Researcher: A tryptophan sits in a strand at this site on a permease from Paenibacillus thiaminolyticus, and a nanobody rests against it.

The target, possibly a single domain, is: MSISKTEPEEIEIYNVNSMSMNSGEEDRLLVVLTEPIHLRTIDEAISSARPVEGVAKVAQPHFRIHYNNTNYYVWLSKDEQYGAFMNADQSHTLYSLSDRSINQLQELFNDLHLWREPAGSGTGGGS

The starting nanobody is: QVQLQESGGGLVQPGGSLRLSCAASGTTSKLGYMGWYRQAPGKERELVASILSPEITSYAESVEGRFTISRDNVKNTLYLQMNSLKPEDTAMYYCRDRFTGSWGQGTQVTVSS

Predicted complex (target, then binder):
Amino acid sequence: MSISKTEPEEIEIYNVNSMSMNSGEEDRLLVVLTEPIHLRTIDEAISSARPVEGVAKVAQPHFRIHYNNTNYYVWLSKDEQYGAFMNADQSHTLYSLSDRSINQLQELFNDLHLWREPAGSGTGGGS
Amino acid sequence: QVQLQESGGGLVQPGGSLRLSCAASGTTSKLGYMGWYRQAPGKERELVASILSPEITSYAESVEGRFTISRDNVKNTLYLQMNSLKPEDTAMYYCRDRFTGSWGQGTQVTVSS
Repeated sequence: MSISKTEPEEIEIYNVNSMSMNSGEEDRLLVVLTEPIHLRTIDEAISSARPVEGVAKVAQPHFRIHYNNTNYYVWLSKDEQYGAFMNADQSHTLYSLSDRSINQLQELFNDLHLWREPAGSGTGGGS
Repeated sequence: QVQLQESGGGLVQPGGSLRLSCAASGTTSKLGYMGWYRQAPGKERELVASILSPEITSYAESVEGRFTISRDNVKNTLYLQMNSLKPEDTAMYYCRDRFTGSWGQGTQVTVSS
């Protein structure tokens, strides 16, 4: 079994700054992952994802993951079964996460408290 | 076990519009990663549009700008709005639920003078 010789020793997860009322600040670092199980979860999510064919239309991502000198924009729902990412430097292809990886990432984000607090959003009109 | 039923197909002139619907029933599963596919005679079934979430959609290049995928989670229904239809859009259209792998029965769209 070959392990990547460039496997990262740490992975950074950021909250993406949408250029909102946050004074134009850079993306906010949420966590630096160093535990092998966490690193493997991210690595498997990226490596097992499948390209979504066609021309993708996406809203502003909420997360950015810095993995192996590459930045990925990430869409991940706390409560729904979807997840996707796009290479920030080569944003021609959207990748969909496997169901397994969505579950594992949701657990990781729950355990590390990475979600934005949903309280105060105030609207239920989107269903 | 999810059951999918397409409707809304028919015969339309070039430049016309149709709206396809795909009603989901059976279990109480919410609509998730859904897609519309089409198959013309003698061709492989191909993706037309997919929706991962209300904010994440994808389209075949041949339909981008003309077709719009959407869903209504209250009615458990997937939609495909098809505008500026061309004869090349003639095909059997199928909806698919990626979580269950289920396909609908299909609805025929024919674009002809």

How do they meet?

Modeller: All structures and binding outcomes here are model predictions, with no assay behind them. Numbering is sequential along each chain, not by an antibody scheme. The tryptophan is target W75, and the binder's CDR2 lies beside it. The backbones of binder E55, T57 and Y59 hydrogen-bond to those of target A59, K57 and V55, like paired strands. Each candidate is compared with the template, the best binder so far.

Researcher: What does Y33S+L52F do?

Modeller: Predicted affinity holds about level, so the template stays. In CDR1, binder Y33 only grazes target V52 and S96, and serine makes no lasting contact. In CDR2, F52 trades leucine's faint contacts for packing against target V52. A small gain and loss may cancel, or neither may matter.

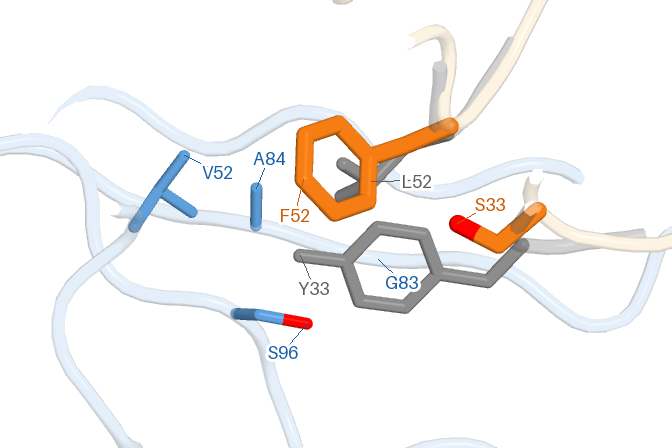
L52F and Y33S near target V52, A84 and S96, with old side chains gray, new ones orange and target residues blue. In every panel, a dashed line is a polar contact in that particular model; the text counts only contacts that most of the models share.

Researcher: And S53L+I56S?

Modeller: Predicted affinity falls sharply, and the binder cannot be placed reliably. In the template, binder S53 touches target Y82, while I56 nestles against target V58, W75 and Y82. Serine probably covers that hydrophobic patch poorly, though leucine at 53 could also contribute.

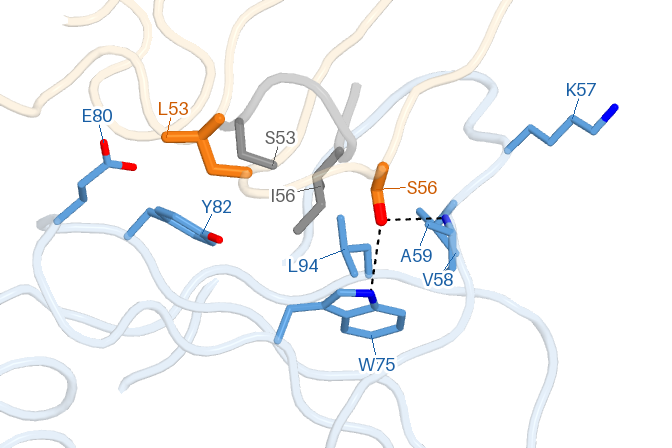
I56S and S53L beside target V58, W75 and Y82.

Researcher: What about I56P alone?

Modeller: It brings a steep fall in predicted affinity, with no dependable pose. Proline likely cannot reproduce isoleucine's fit against target W75 and its neighbours, and its ring may distort the pairing backbone on either side.

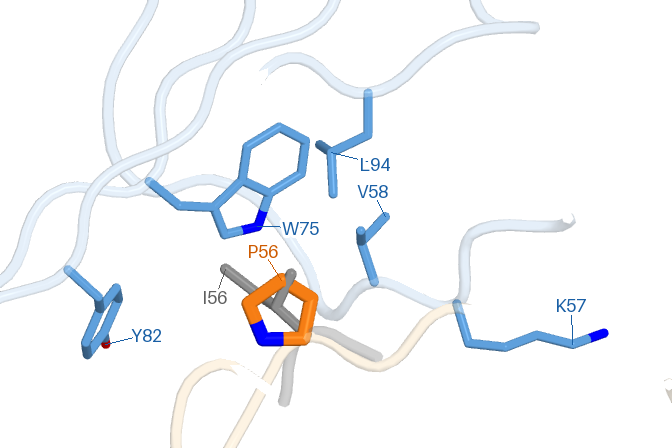
I56P laid onto the template's pose, near target V58, W75 and Y82.

Researcher: How does L52N+S53D fare?

Modeller: Predicted affinity falls a long way, and the placement becomes uncertain. Binder L52 brushes target Y82, G83, A84 and S96, and S53 leans on Y82. Asparagine and aspartate may be costly to strip of water there, and aspartate could be repelled by target E80.

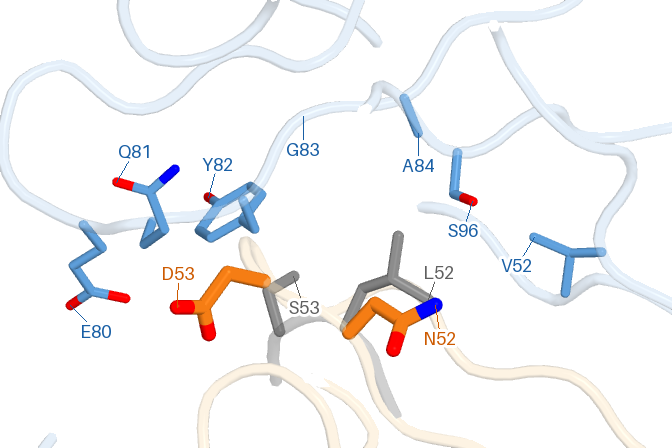
L52N and S53D laid onto the template's pose, near target E80, Y82 and A84.

Researcher: Take I56R+F99W.

Modeller: Again predicted affinity falls heavily, without a trustworthy pose. Arginine brings a long, charged chain to the hydrophobic patch around target W75, a plausible cause. Binder F99, in CDR3, touches target D99, and the larger tryptophan's effect cannot be separated out.

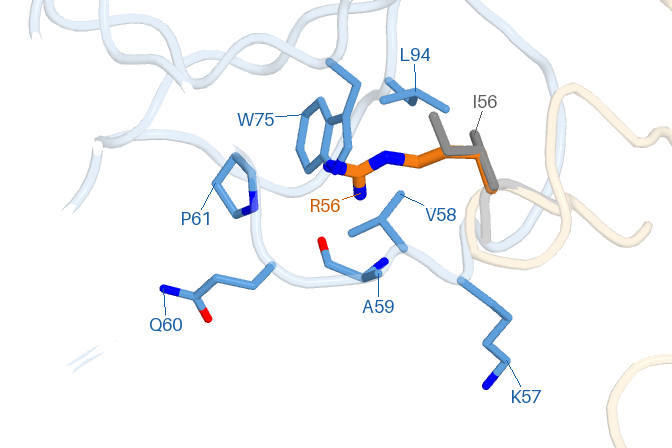
I56R laid onto the template's pose, near target K57, V58 and W75.

Researcher: What happens with T57S?

Modeller: Predicted affinity rises, and this becomes the template. Serine lacks threonine's methyl group but makes the same backbone hydrogen bond to target K57, so the contacts do not explain the gain.

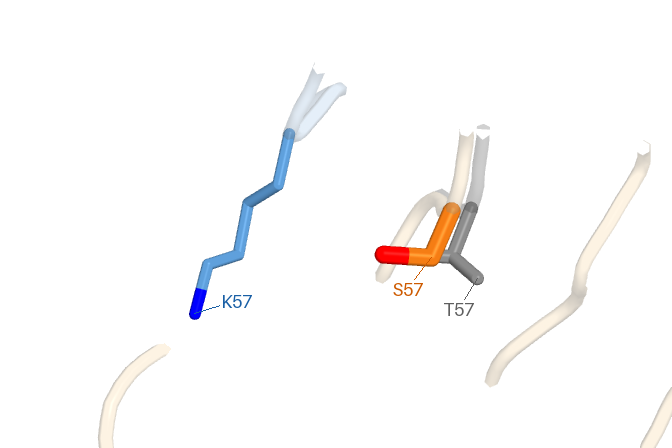
T57S beside target K57.

Researcher: And S58A+Y59H?

Modeller: Predicted affinity rises, and both are carried forward. Binder A58 gives up serine's hydrogen bond to the backbone of target E53 and just skims that area. H59 keeps the backbone pairing with target V55 and the contact with K57, and adds a further hydrogen bond to V55's backbone. It also presses against V55, which binder E64 stops doing. That closer fit may be the benefit, but the substitutions arrive together.

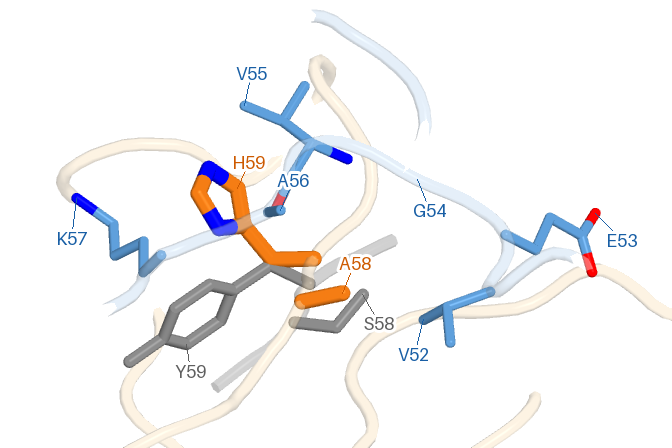
Y59H and S58A along target V52 to K57.

Researcher: What of L52V+S57N+F99L?

Modeller: The fall in predicted affinity is large, and no reliable pose emerges. In the template, binder L52 rests on target S96, S57 pairs with target K57, and F99 hardly reaches target D99. Valine may be too short, or asparagine may upset the pairing; the cause is unresolved.

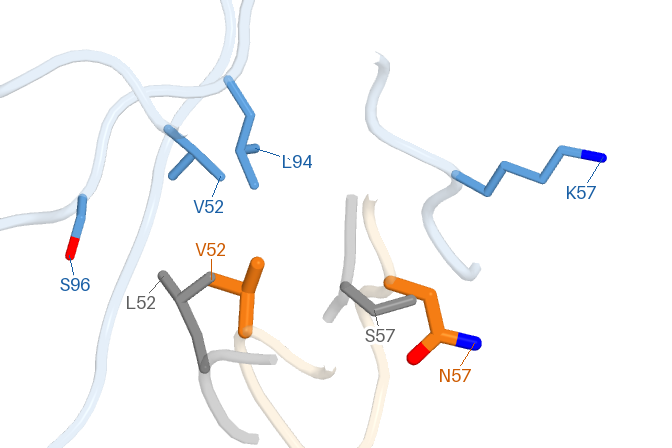
L52V and S57N near target V52, K57 and S96.

Researcher: How about S50I+P54L+E55G?

Modeller: Predicted affinity falls steeply, and the binder shifts. Its I50 loses serine's faint touch on target V52, while L54 reaches target W75, L76, E80 and Y82, where proline had no stable contact. G55 keeps the backbone bond to target A59 but loses glutamate's packing there and its hydrogen bond to target H62. Binder L47 also leaves target E53. The new contacts apparently do not make up for the losses.

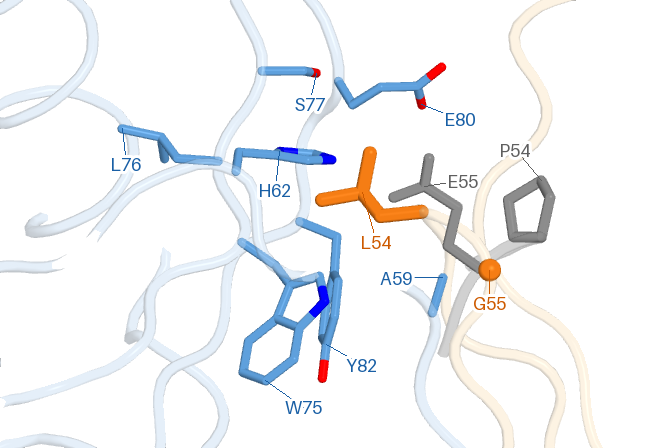
E55G and P54L near target A59, H62, W75 and Y82.

Researcher: And H59T?

Modeller: Predicted affinity falls. Threonine preserves the backbone pairing with target V55, but histidine's extra hydrogen bond and its packing against target V55 and K57 disappear. Binder E64 returns to V55, seemingly without compensating. This suggests the side chain at 59 matters as well as the backbone.

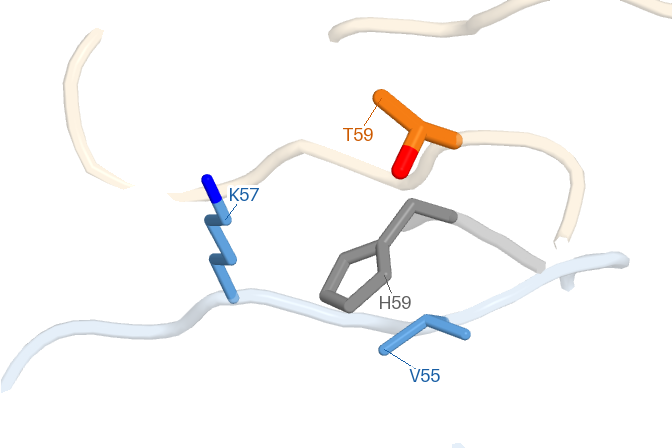
H59T beside target V55 and K57.

Researcher: What does L52I+I56V+F99S give?

Modeller: A rise in predicted affinity, so all three join the template. Binder I52 adds target Y82 and A84 to leucine's contact with S96. V56 stays against target W75 and exchanges V58 for L94. S99, like phenylalanine, scarcely meets target D99, and binder Y33 settles onto target S96. The branched hydrophobic pair may fit the target's strands better, though no substitution is isolated.

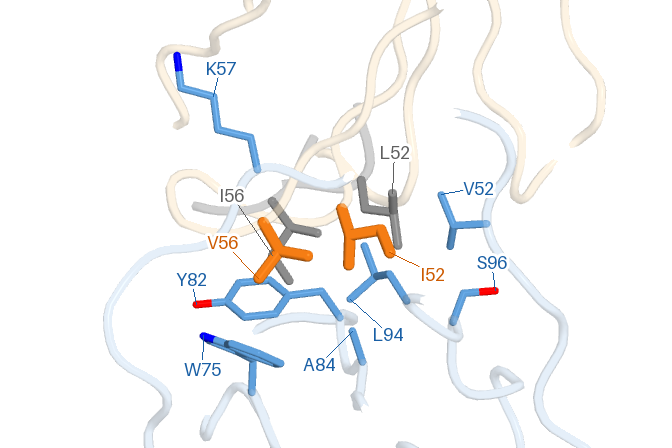
I56V and L52I near target W75, Y82, A84, L94 and S96.

Researcher: Consider P54Y+A58L+H59V.

Modeller: Predicted affinity falls drastically, with no convincing placement. Binder P54 has no stable contact to lose, but A58 lies close along target V52 to K57, where leucine may not fit. Valine at 59 also has no side-chain hydrogen bond to offer target V55. Any of the three could contribute.

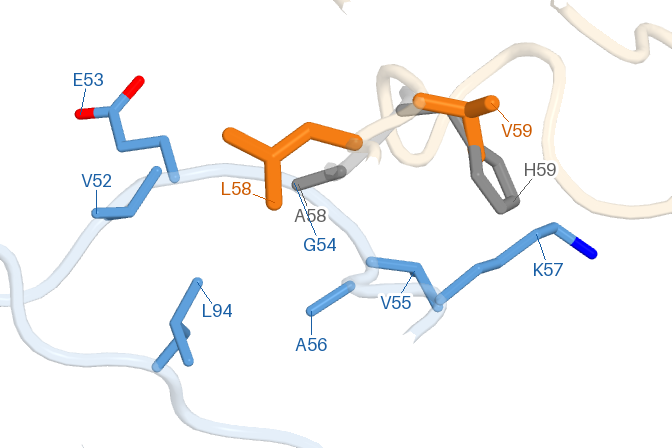
A58L and H59V along target V52 to K57.

Researcher: And R98E, in CDR3?

Modeller: Predicted affinity rises, and the template takes it on. Arginine has no persistent target contact, whereas glutamate comes just within reach of target R50, and binder P54 now meets target Y82. Replacing a positive charge with a negative one near R50 may help, but so faint a contact leaves that tentative.

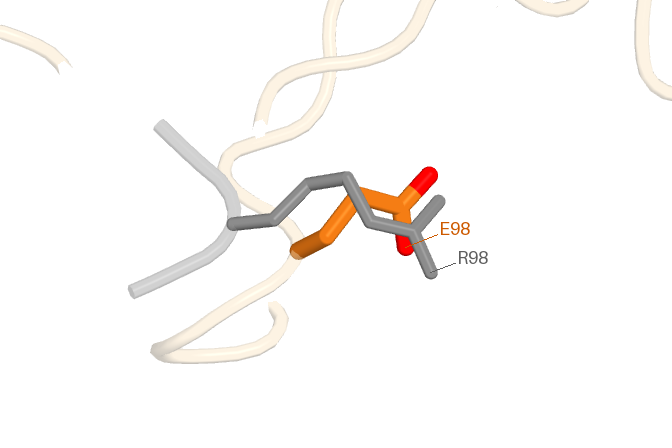
R98E, with no target residue close enough to be drawn.

Researcher: What about S50D?

Modeller: Here predicted affinity falls. Aspartate, like serine, only brushes target V52, and binder R71 gains contact with target Y82. The contacts give no clear reason, though a charge beside the nonpolar V52 may be unfavorable.

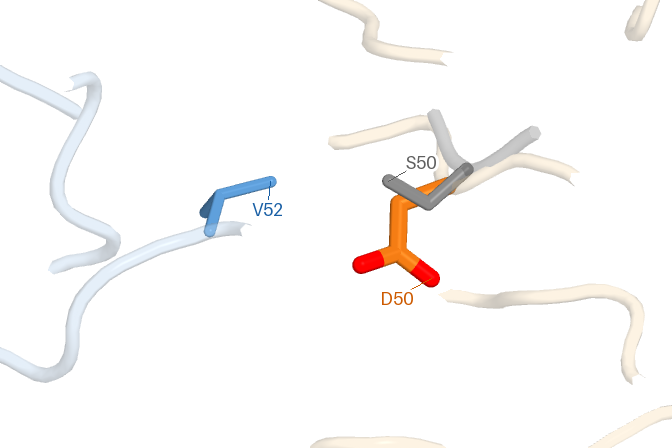
S50D beside target V52.

Researcher: How does S53V+E55D compare?

Modeller: Predicted affinity falls. Binder V53 keeps target Y82 and adds G83, and binder I52 and V56 gain some packing. D55 still pairs with and touches target A59, but the hydrogen bond to target H62 is gone. Aspartate is probably too short to reach, although valine may share the responsibility.

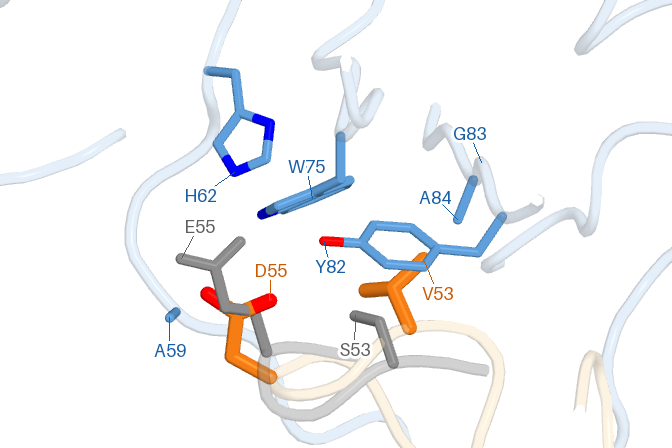
E55D and S53V near target A59, H62, Y82 and G83.

Researcher: And Y33R+P54E+H59Y?

Modeller: Predicted affinity falls a great deal. Binder R33 only grazes target S96, where tyrosine sat firmly, and binder I52 loses S96 too. E54 drops proline's contact with target Y82. Y59 keeps the backbone pairing and touches target K57, but lacks histidine's packing and extra hydrogen bond at target V55. These losses plausibly add up.

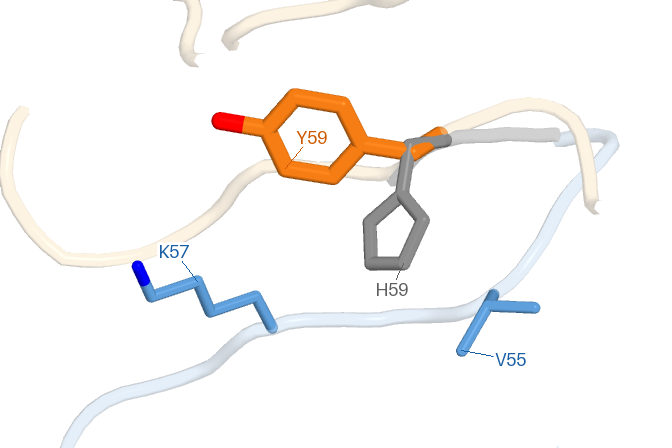
H59Y beside target V55 and K57.

Researcher: What happens with S53V+A58P?

Modeller: There is a large fall in predicted affinity. Binder V53 spreads over target W75, Y82 and G83, and P58 presses into target V52, G54 and A56, which alanine only skims. Yet binder S57 loses its backbone bond to target K57, H59 its packing against target V55, and I52 its contact with target S96. Proline may be prying the paired strands apart, though valine's part is unknown.

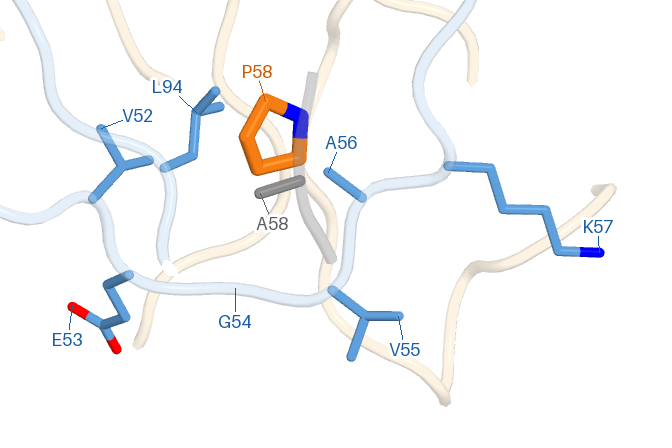
A58P along target V52 to K57.

Researcher: Which design comes out best overall?

Modeller: The one carrying L52I+I56V+T57S+S58A+Y59H+R98E+F99S. Its predicted affinity is far above the starting design's, and its modelled interface is confident.

Its sequence is: QVQLQESGGGLVQPGGSLRLSCAASGTTSKLGYMGWYRQAPGKERELVASIISPEVSAHAESVEGRFTISRDNVKNTLYLQMNSLKPEDTAMYYCRDESTGSWGQGTQVTVSS

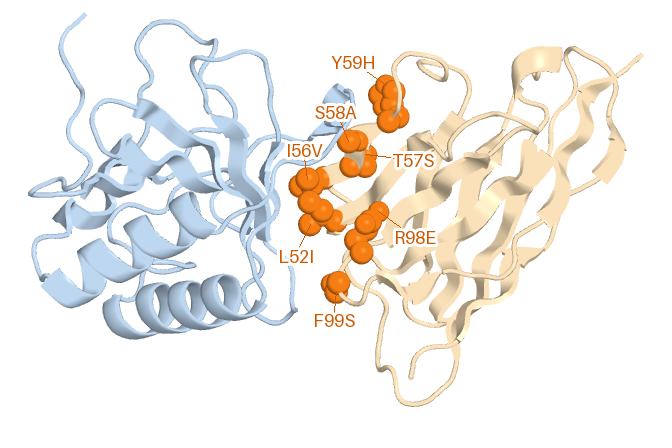
The whole final complex, with the target pale blue, the binder pale orange and side chains that differ from the start as orange spheres.

Researcher: So what does this target want from a binder?

Modeller: The predictions favor a CDR2 whose backbone at 55, 57 and 59 pairs with target A59, K57 and V55. Along it, they favor glutamate at 55 to reach target H62, small residues at 57 and 58, and histidine at 59 to grip target V55.

They also favor branched hydrophobic side chains: valine or isoleucine at binder 56 against target W75, and isoleucine at 52 against target A84 and S96. Binder S53 and P54 cover target Y82, and Y33 covers target S96. At the rim, binder K30 forms a salt bridge with target E80, and glutamate is preferred to arginine at binder 98.

The clearest things to avoid in the binder are proline at 56, threonine at 59 and aspartate at 50. Judging only from combined substitutions, the predictions also disfavor polar or charged residues at 52 and 56, replacing S53, shortening E55, and leucine or proline at 58. Extra packing does not appear to repay a lost hydrogen bond along the paired strands.